# A minibinder for a Deinococcus response regulator

A phenylalanine on one of the target's helices marks this site, with leucines and arginines around it and loops nearby. The target is a response regulator from Deinococcus, possibly a single domain of it, and the binder has 64 residues.

Target sequence: MTMYTGTLDAPLRHTPPILLVEDGGAMRTLQRFLLQREGWPLLECRDLADARAVLATTTPALVILDVKLPSGSGLELLPLIDRSRTRVLVMSGAAAEADLAPGVADAFLAKPFELSTFTALIEQLTN

Starting binder: QYVKISKKDYEELKALAEEKIREFKNKKDVKKEDVEEYRYLLESLRSAKPDDGVVYFFLFDELR

Predicted complex (target, then binder):
């Protein structure tokens, strides 16, 4: 597992990490930049298998998952997440969000999105 | 898909991507996937259309 720390950013937080489940290289790199700038410890996964392995051994503060992954739906991870300890942000296209049952996640972020909205949601979910 | 960022964030992200690509040229054990991630991001940023102090750019999806 790879854990990143920011270099141009707020001091490193002493909290459980954020788990980022995103297979898109450009999107994942953008999200890494934003999260590292705020000092969050990160664990990054590109597919469901890696994410399941991480969740089996780590309790993140927040899981950011994309609904659409090459190996299946990121929503398949939800039963593995202890919602009493871990918050969930689901990222999706707007149409996919409409199909989600209420209470499935702690927040939703439709693509396309503003970076300021992403940052604000992370702060809300981690306080 | 469009992403909206401040001009400051755009310049920082572009500089980061450029710096990482330069670093990768000087190393032999860099994973190809890691290089491509920054190349795709930089390509996305270079297609950006700045407007009134805000930058919009397309992010390439998981696969091109």
């Amino acid at each position: 597992m790879t854990m990143y720390t920011g270099t141009l950013d707020a001091p490193l937080r002493h909290t459980p990490p954020i788990l980022l489940v995103e297979d898109g290289g450009a999107m994942r790199t953008l999200q890494r930049f934003l999260l590292q700038r705020e000092g969050w410890p990160l664990l990054e996964c590109r597919d469901l298998a890696d994410a399941r392995a991480v969740l089996a051994t780590t309790t993140p503060a927040l899981v950011i998952l994309d609904v659409k992954l090459p190996s299946g739906s990121g929503l398949e991870l939800l039963p593995l997440i202890d919602r009493s300890r871990t918050r969930v942000l689901v990222m999706s296209g707007a149409a996919a969000e409409a199909d989600l049952a209420p209470g499935v996640a702690d927040a939703f972020l439709a693509k396309p999105f503003e970076l300021s909205t992403f940052t604000a949601l992370i702060e809300q979910l981690t306080n | 898909q469009y992403v909206k960022i401040s001009k400051k964030d755009y310049e920082e992200l572009k500089a980061l991507a450029e710096e990482k690509i330069r670093e990768f040229k000087n190393k032999k054990d860099v994973k190809k996937e890691d290089v491509e991630e920054y190349r795709y991001l930089l390509e996305s940023l270079r297609s950006a259309k700045p407007d009134d102090g805000v930058v919009y750019f397309f992010l390439f999806d998981e696969l091109r």

Every structure here, and every gain, loss or tie in binding, is a computational estimate rather than a measurement. Each variant is compared with the template, the best design up to that point. Replacements are always in the binder.

Variant 1. Q1D replaces a glutamine that only grazes the target's Lys111. With this replacement, predicted binding holds steady, and the template is unchanged. The aspartate forms a salt bridge with Lys111 and rests against the target's Met27. A charge pair at a chain end may be too exposed to add much.

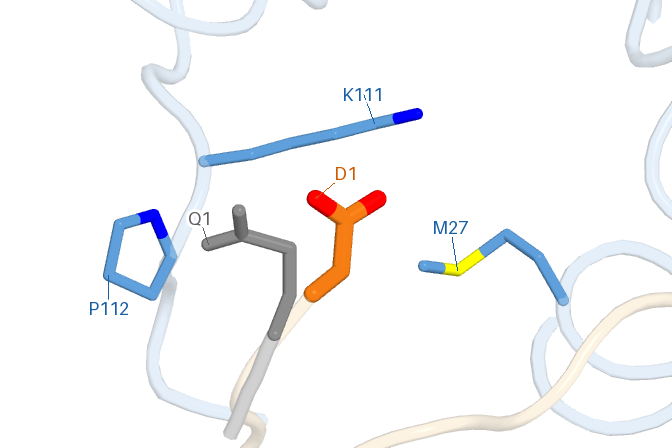
Q1D beside the target's Met27, Lys111 and Pro112, with the old side chain gray, the new one orange and target residues blue. These views use one predicted model apiece and draw its polar contacts as dashes; the text goes by what most predictions agree on, which may be fewer bonds.

Variant 2. F60L shrinks a loop residue in marginal contact with the target's Ala26. Modelled binding stays put, so Phe60 remains. Leucine makes the same glancing contact, suggesting that the ring contributes little.

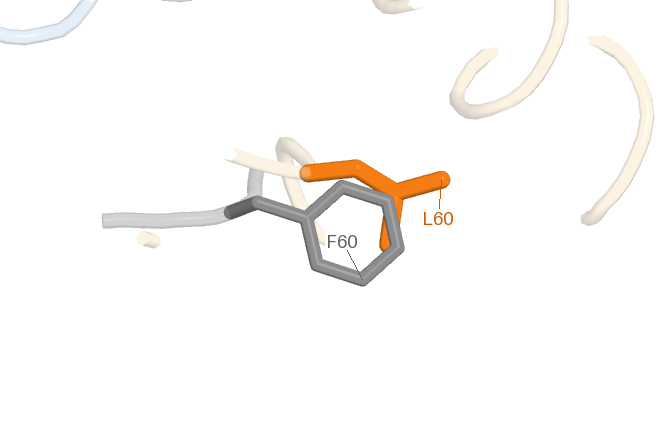
F60L, with no target residue close enough to be drawn.

Variant 3. E36Q in the second helix and V55I in the third strand alter residues with no lasting target contact. Assuming the binder acquires both, the complex is expected to be about as stable as before. Neither new side chain engages the target, and neither is kept.

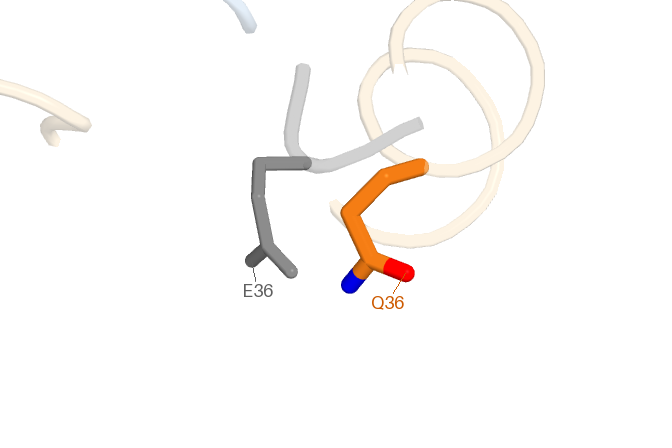
E36Q, with no target residue near enough to show.

Variant 4. E62I removes a charge from a loop position that makes no regular contact with the target. The computed effect on binding is essentially null, and Glu62 stays. Isoleucine finds no partner either, so its hydrophobic surface presumably goes unused.

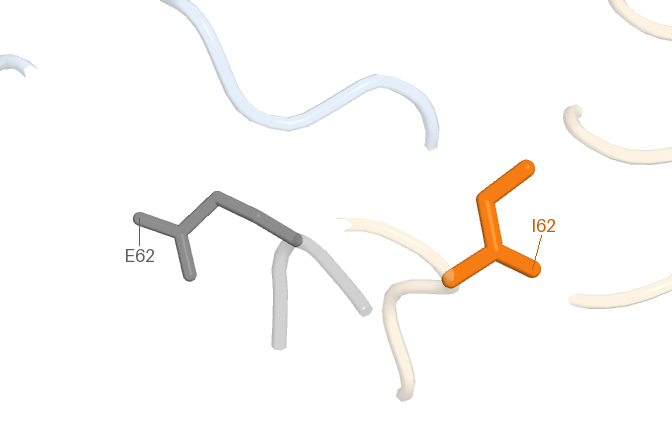
E62I, with the old binder laid onto the new pose and no target residue in drawing range.

Variant 5. I5M changes a first-strand residue lying against the target's Leu115, and I21V trims a first-helix residue with no steady contact. Given both, the binder is predicted to bind better, and this becomes the template. Met5 still meets Leu115, Val21 stays clear of the target, and the binder shifts its position. A better overall fit is plausible, but neither replacement can be credited alone.

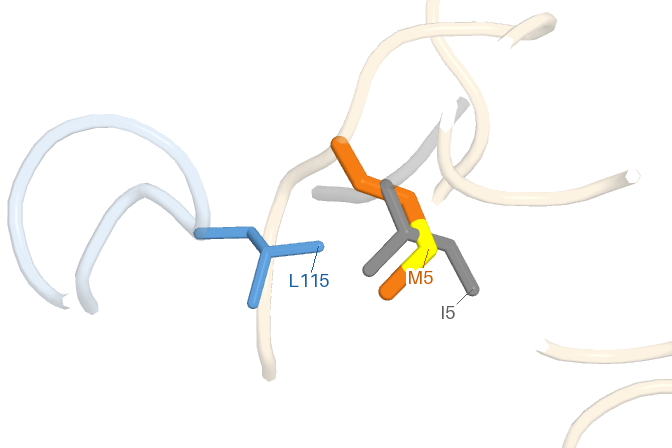
I5M beside the target's Leu115.

Variant 6. L16W enlarges a first-helix residue that leans on the target's Phe33. With tryptophan here, predicted binding improves, and the replacement is kept. The binder moves again, and the indole reaches the target's Tyr4, Thr29 and Arg32 as well as Phe33. The binder's Tyr38 also gains a hydrogen bond to Arg32. The broad ring probably covers a patch that leucine could only partly occupy.

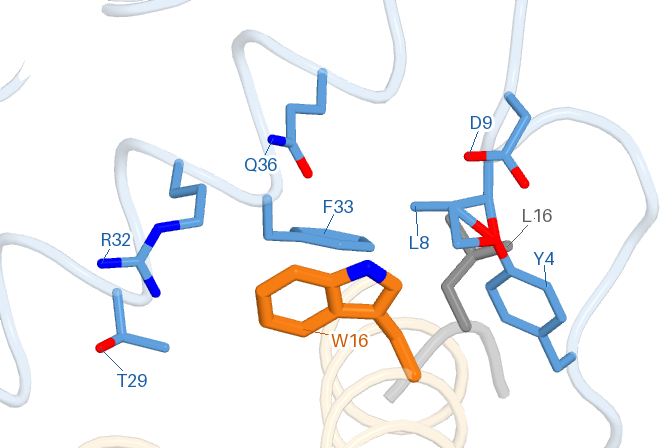
L16W among the target's Tyr4, Leu8, Asp9, Thr29, Arg32, Phe33 and Gln36.

Variant 7. K27D reverses the charge of a loop residue with no consistent target contact. Computed binding goes up, and Asp27 joins the template. It makes no contact either, and the binder's Trp16 loses touch with the target's Tyr4. The contacts do not explain the gain.

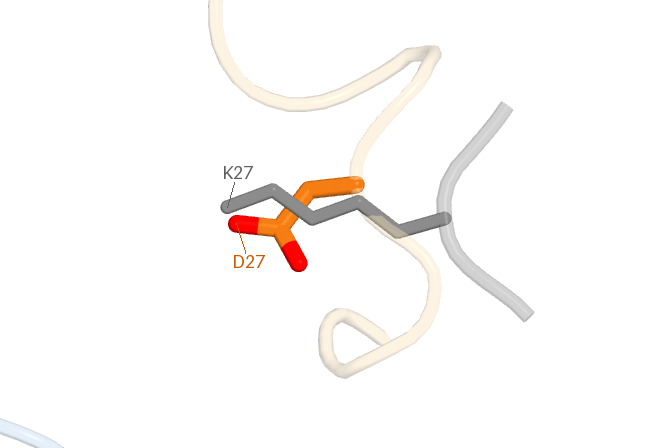
K27D, with no target residue close enough to be drawn.

Variant 8. E37P removes a second-helix glutamate that forms salt bridges with the target's Arg28 and Arg32. With proline in its place, the modelled complex is about as stable as before, and Glu37 is retained. Proline sits against the target's Gly25, while the bridges disappear and the binder's Leu41 leaves the target's Thr29. On this template, the bridges appear dispensable.

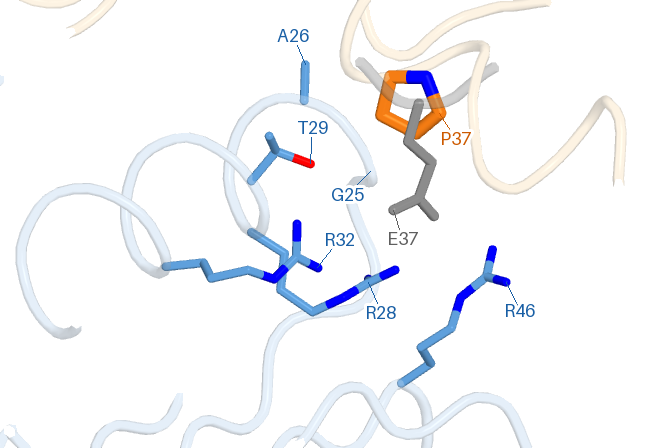
E37P near the target's Gly25, Arg28, Thr29 and Arg32.

Variant 9. K4M replaces a lysine that forms a salt bridge with the target's Glu114 and backbone hydrogen bonds with its Phe113 and Leu115. L41M replaces a leucine touching the target's Thr29. The predicted effect on binding is favorable, and both are carried forward. Met4 keeps the backbone bonds and lies along the target's Pro112, Phe113 and Glu114, while Met41 spreads over its Ala26, Thr29 and Leu30. The binder's Asp61 also gains hydrogen bonds to the target backbone at Gly25 and Ala26. Wider nonpolar packing may outweigh the lost salt bridge, though the two replacements are not tested separately.

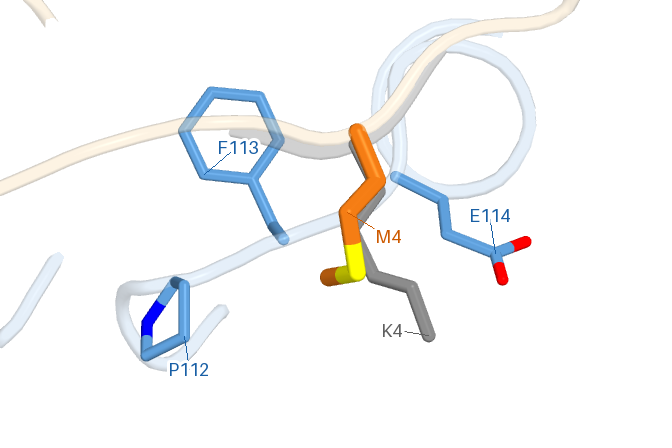
K4M against the target's Pro112, Phe113 and Glu114.

Variant 10. D9K reverses the charge of a first-helix aspartate paired with the target's Arg37. Given this lysine, the binder is expected to bind better, and the template is updated. Lys9 rests on the target's Phe33, presumably through its hydrocarbon stem. Further along the helix, the binder's Glu19 meets the target's Leu8, and its Lys20 hydrogen-bonds to the target's Gln36 and Tyr4 backbone, although the bond from binder Tyr38 to target Arg32 is lost. The benefit may come from how the whole helix settles.

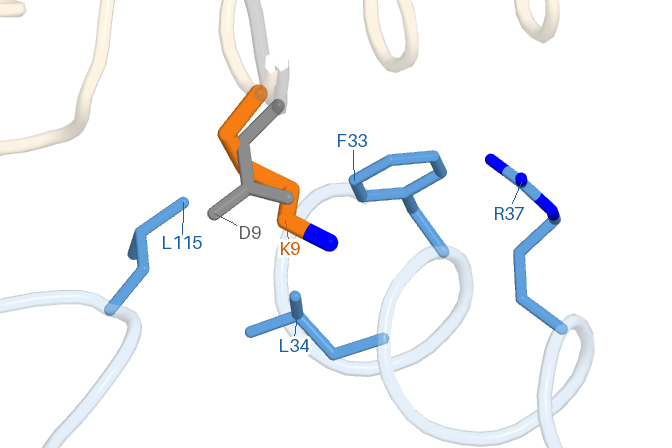
D9K near the target's Phe33, Leu34, Arg37 and Leu115.

Variant 11. K20L removes the lysine that bonds to the target's Tyr4 backbone and Gln36 and forms a salt bridge with the target's Asp9. F24W enlarges a ring resting on that same Tyr4. With the pair, predicted binding weakens sharply, and both are dropped. Leu20 touches the target's Tyr4 and Phe33 but cannot make the polar links, and Trp24 only brushes Tyr4. The binder shifts, and its Glu12 loses the target's Phe33 and Arg37. Either replacement, or both, could be responsible.

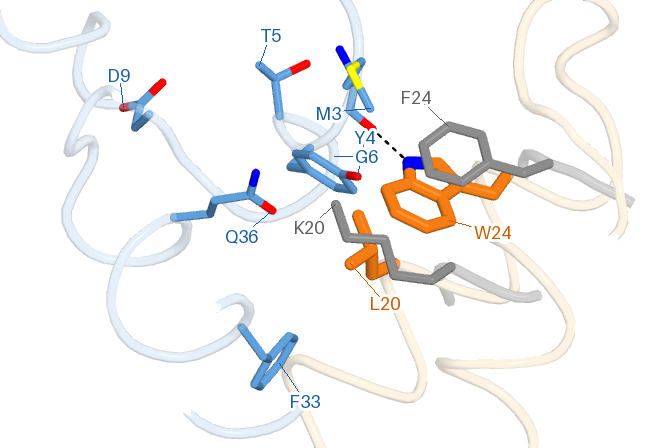
K20L and F24W near the target's Tyr4, Asp9, Phe33 and Gln36.

Variant 12. Q1D returns on the current template, where Gln1 skims the target's Met27 and Lys111. Modelled binding goes down, so Gln1 stays. The salt bridge to Lys111 forms again, but the binder's Lys20 loses both hydrogen bonds and its Glu23 leaves the target's Gly6. The earlier tie suggests that this replacement's cost depends on the rest of the interface.

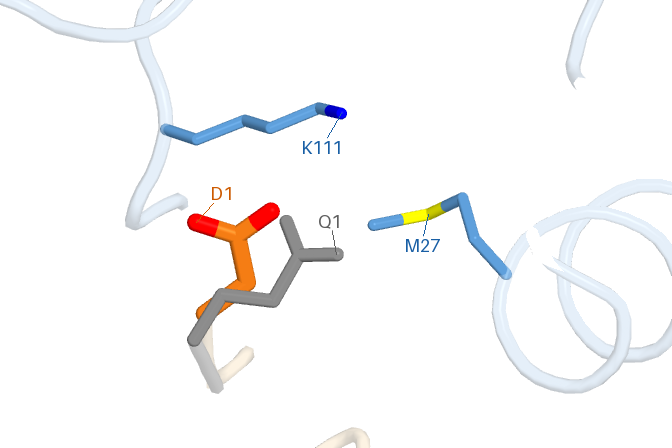
Q1D beside the target's Met27 and Lys111.

Variant 13. K14Y replaces a first-helix lysine with no sustained target contact. Assuming this tyrosine, the complex is predicted to be much less stable, and the variant is set aside. Tyr14 does not engage the target either. However, the binder's Lys20 loses its hydrogen bonds, its Glu19 leaves the target's Leu8, and its Asp61 approaches the like-charged target Glu22. The effect seems indirect, and its cause is unclear.

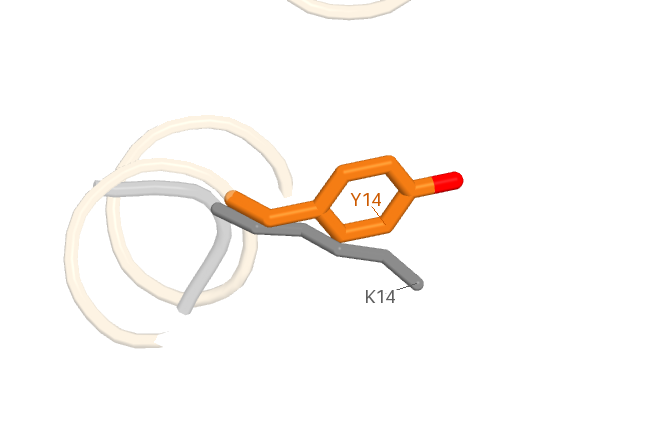
K14Y, with no target residue near enough to show.

Variant 14. Y2L replaces the first-strand tyrosine lying on the target's Pro112. The computed effect on binding is strongly unfavorable, and Tyr2 is retained. Leucine still touches Pro112, but the binder's Lys20 again loses its hydrogen bonds and its Glu23 loses the target's Gly6. Aromatic rings stack well on proline, so tyrosine may hold the binder in a way leucine cannot.

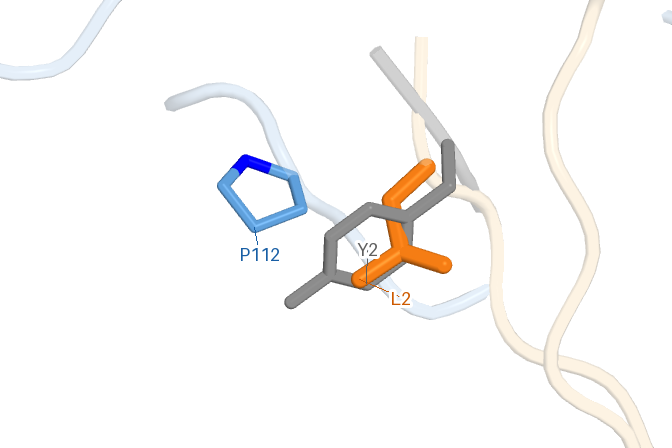
Y2L against the target's Pro112.

Variant 15. K20R changes, on its own, the lysine linked to the target's Tyr4, Asp9 and Gln36. Given arginine, the binder is predicted to bind worse, so Lys20 stays. The links to Asp9 and Gln36 survive, but the Tyr4 backbone bond does not, and the binder's Glu19 and Glu23 lose contacts with target residues 6 to 8. Charge alone seems insufficient, and lysine's compact tip probably fits better.

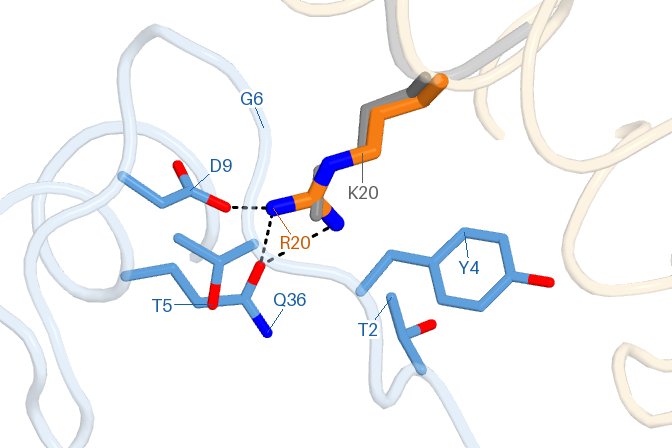
K20R near the target's Tyr4, Gly6, Asp9 and Gln36.

Variant 16. E37L replaces the glutamate that bridges to the target's Arg28 and Arg32 and now also touches its Met1. With leucine here, predicted binding weakens greatly, and the replacement is discarded. Leu37 meets only the target's Gly25. The binder's Trp16 loses the target's Leu8 and Asp9, and its Lys20 loses the Tyr4 bond. Proline gave up the same bridges without cost earlier, so their loss is an incomplete explanation. Glu37 may matter more once the target's N-terminal segment is closely engaged.

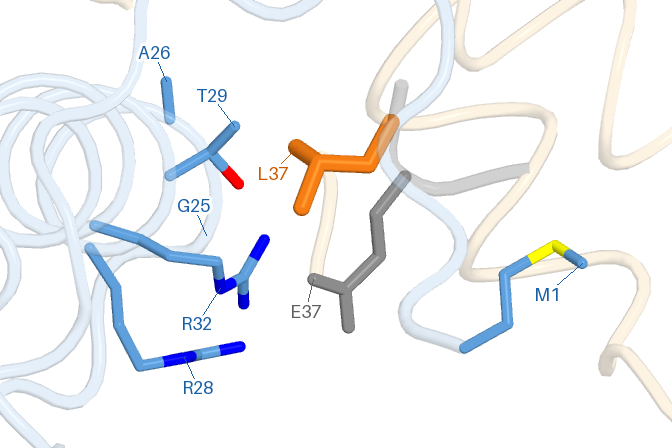
E37L near the target's Met1, Gly25, Arg28 and Arg32.

The best design is variant 10, carrying K4M, I5M, D9K, L16W, I21V, K27D and L41M. It is predicted to bind far better than the starting binder, and its interface is modelled with confidence.

Final binder: QYVMMSKKKYEELKAWAEEKVREFKNDKDVKKEDVEEYRYMLESLRSAKPDDGVVYFFLFDELR

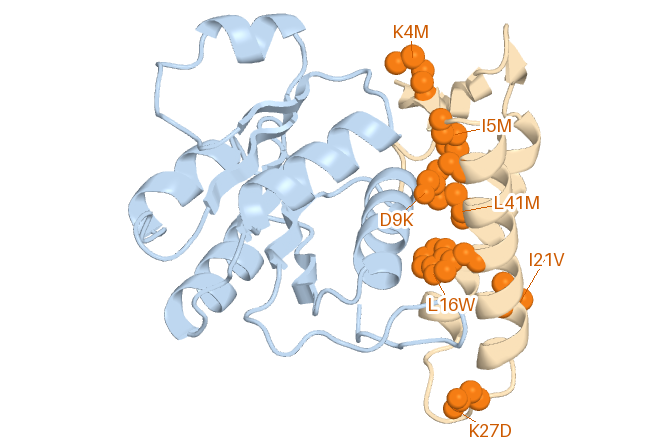
The final complex, with the target pale blue, the binder pale orange and side chains that differ from the start as orange spheres.

The predictions favor a binder that covers the target's Phe33, with a large aromatic at binder position 16 and support from Lys9, Glu12 and Leu13. They favor a first strand that bonds to the backbone of the target's Phe113 and Leu115, with an aromatic at position 2 on the target's Pro112 and nonpolar side chains at 3 to 5. Methionine at binder position 41 suits the target's Ala26, Thr29 and Leu30, though like those at 4 and 5 it is tested only in a pair.

Among polar contacts, the predictions favor lysine at binder position 20, reaching the target's Tyr4 backbone, Asp9 and Gln36, and glutamate at 37, facing its Arg28 and Arg32. Every variant with weaker predicted binding lacks the bond from position 20 to Tyr4, making it a useful warning sign rather than a proven cause. On the final design, the replacements to avoid are leucine at 2 or 37, arginine at 20, aspartate at 1, tyrosine at 14, and K20L with F24W. Positions that make no target contact still need checking, since they can move predicted binding in either direction.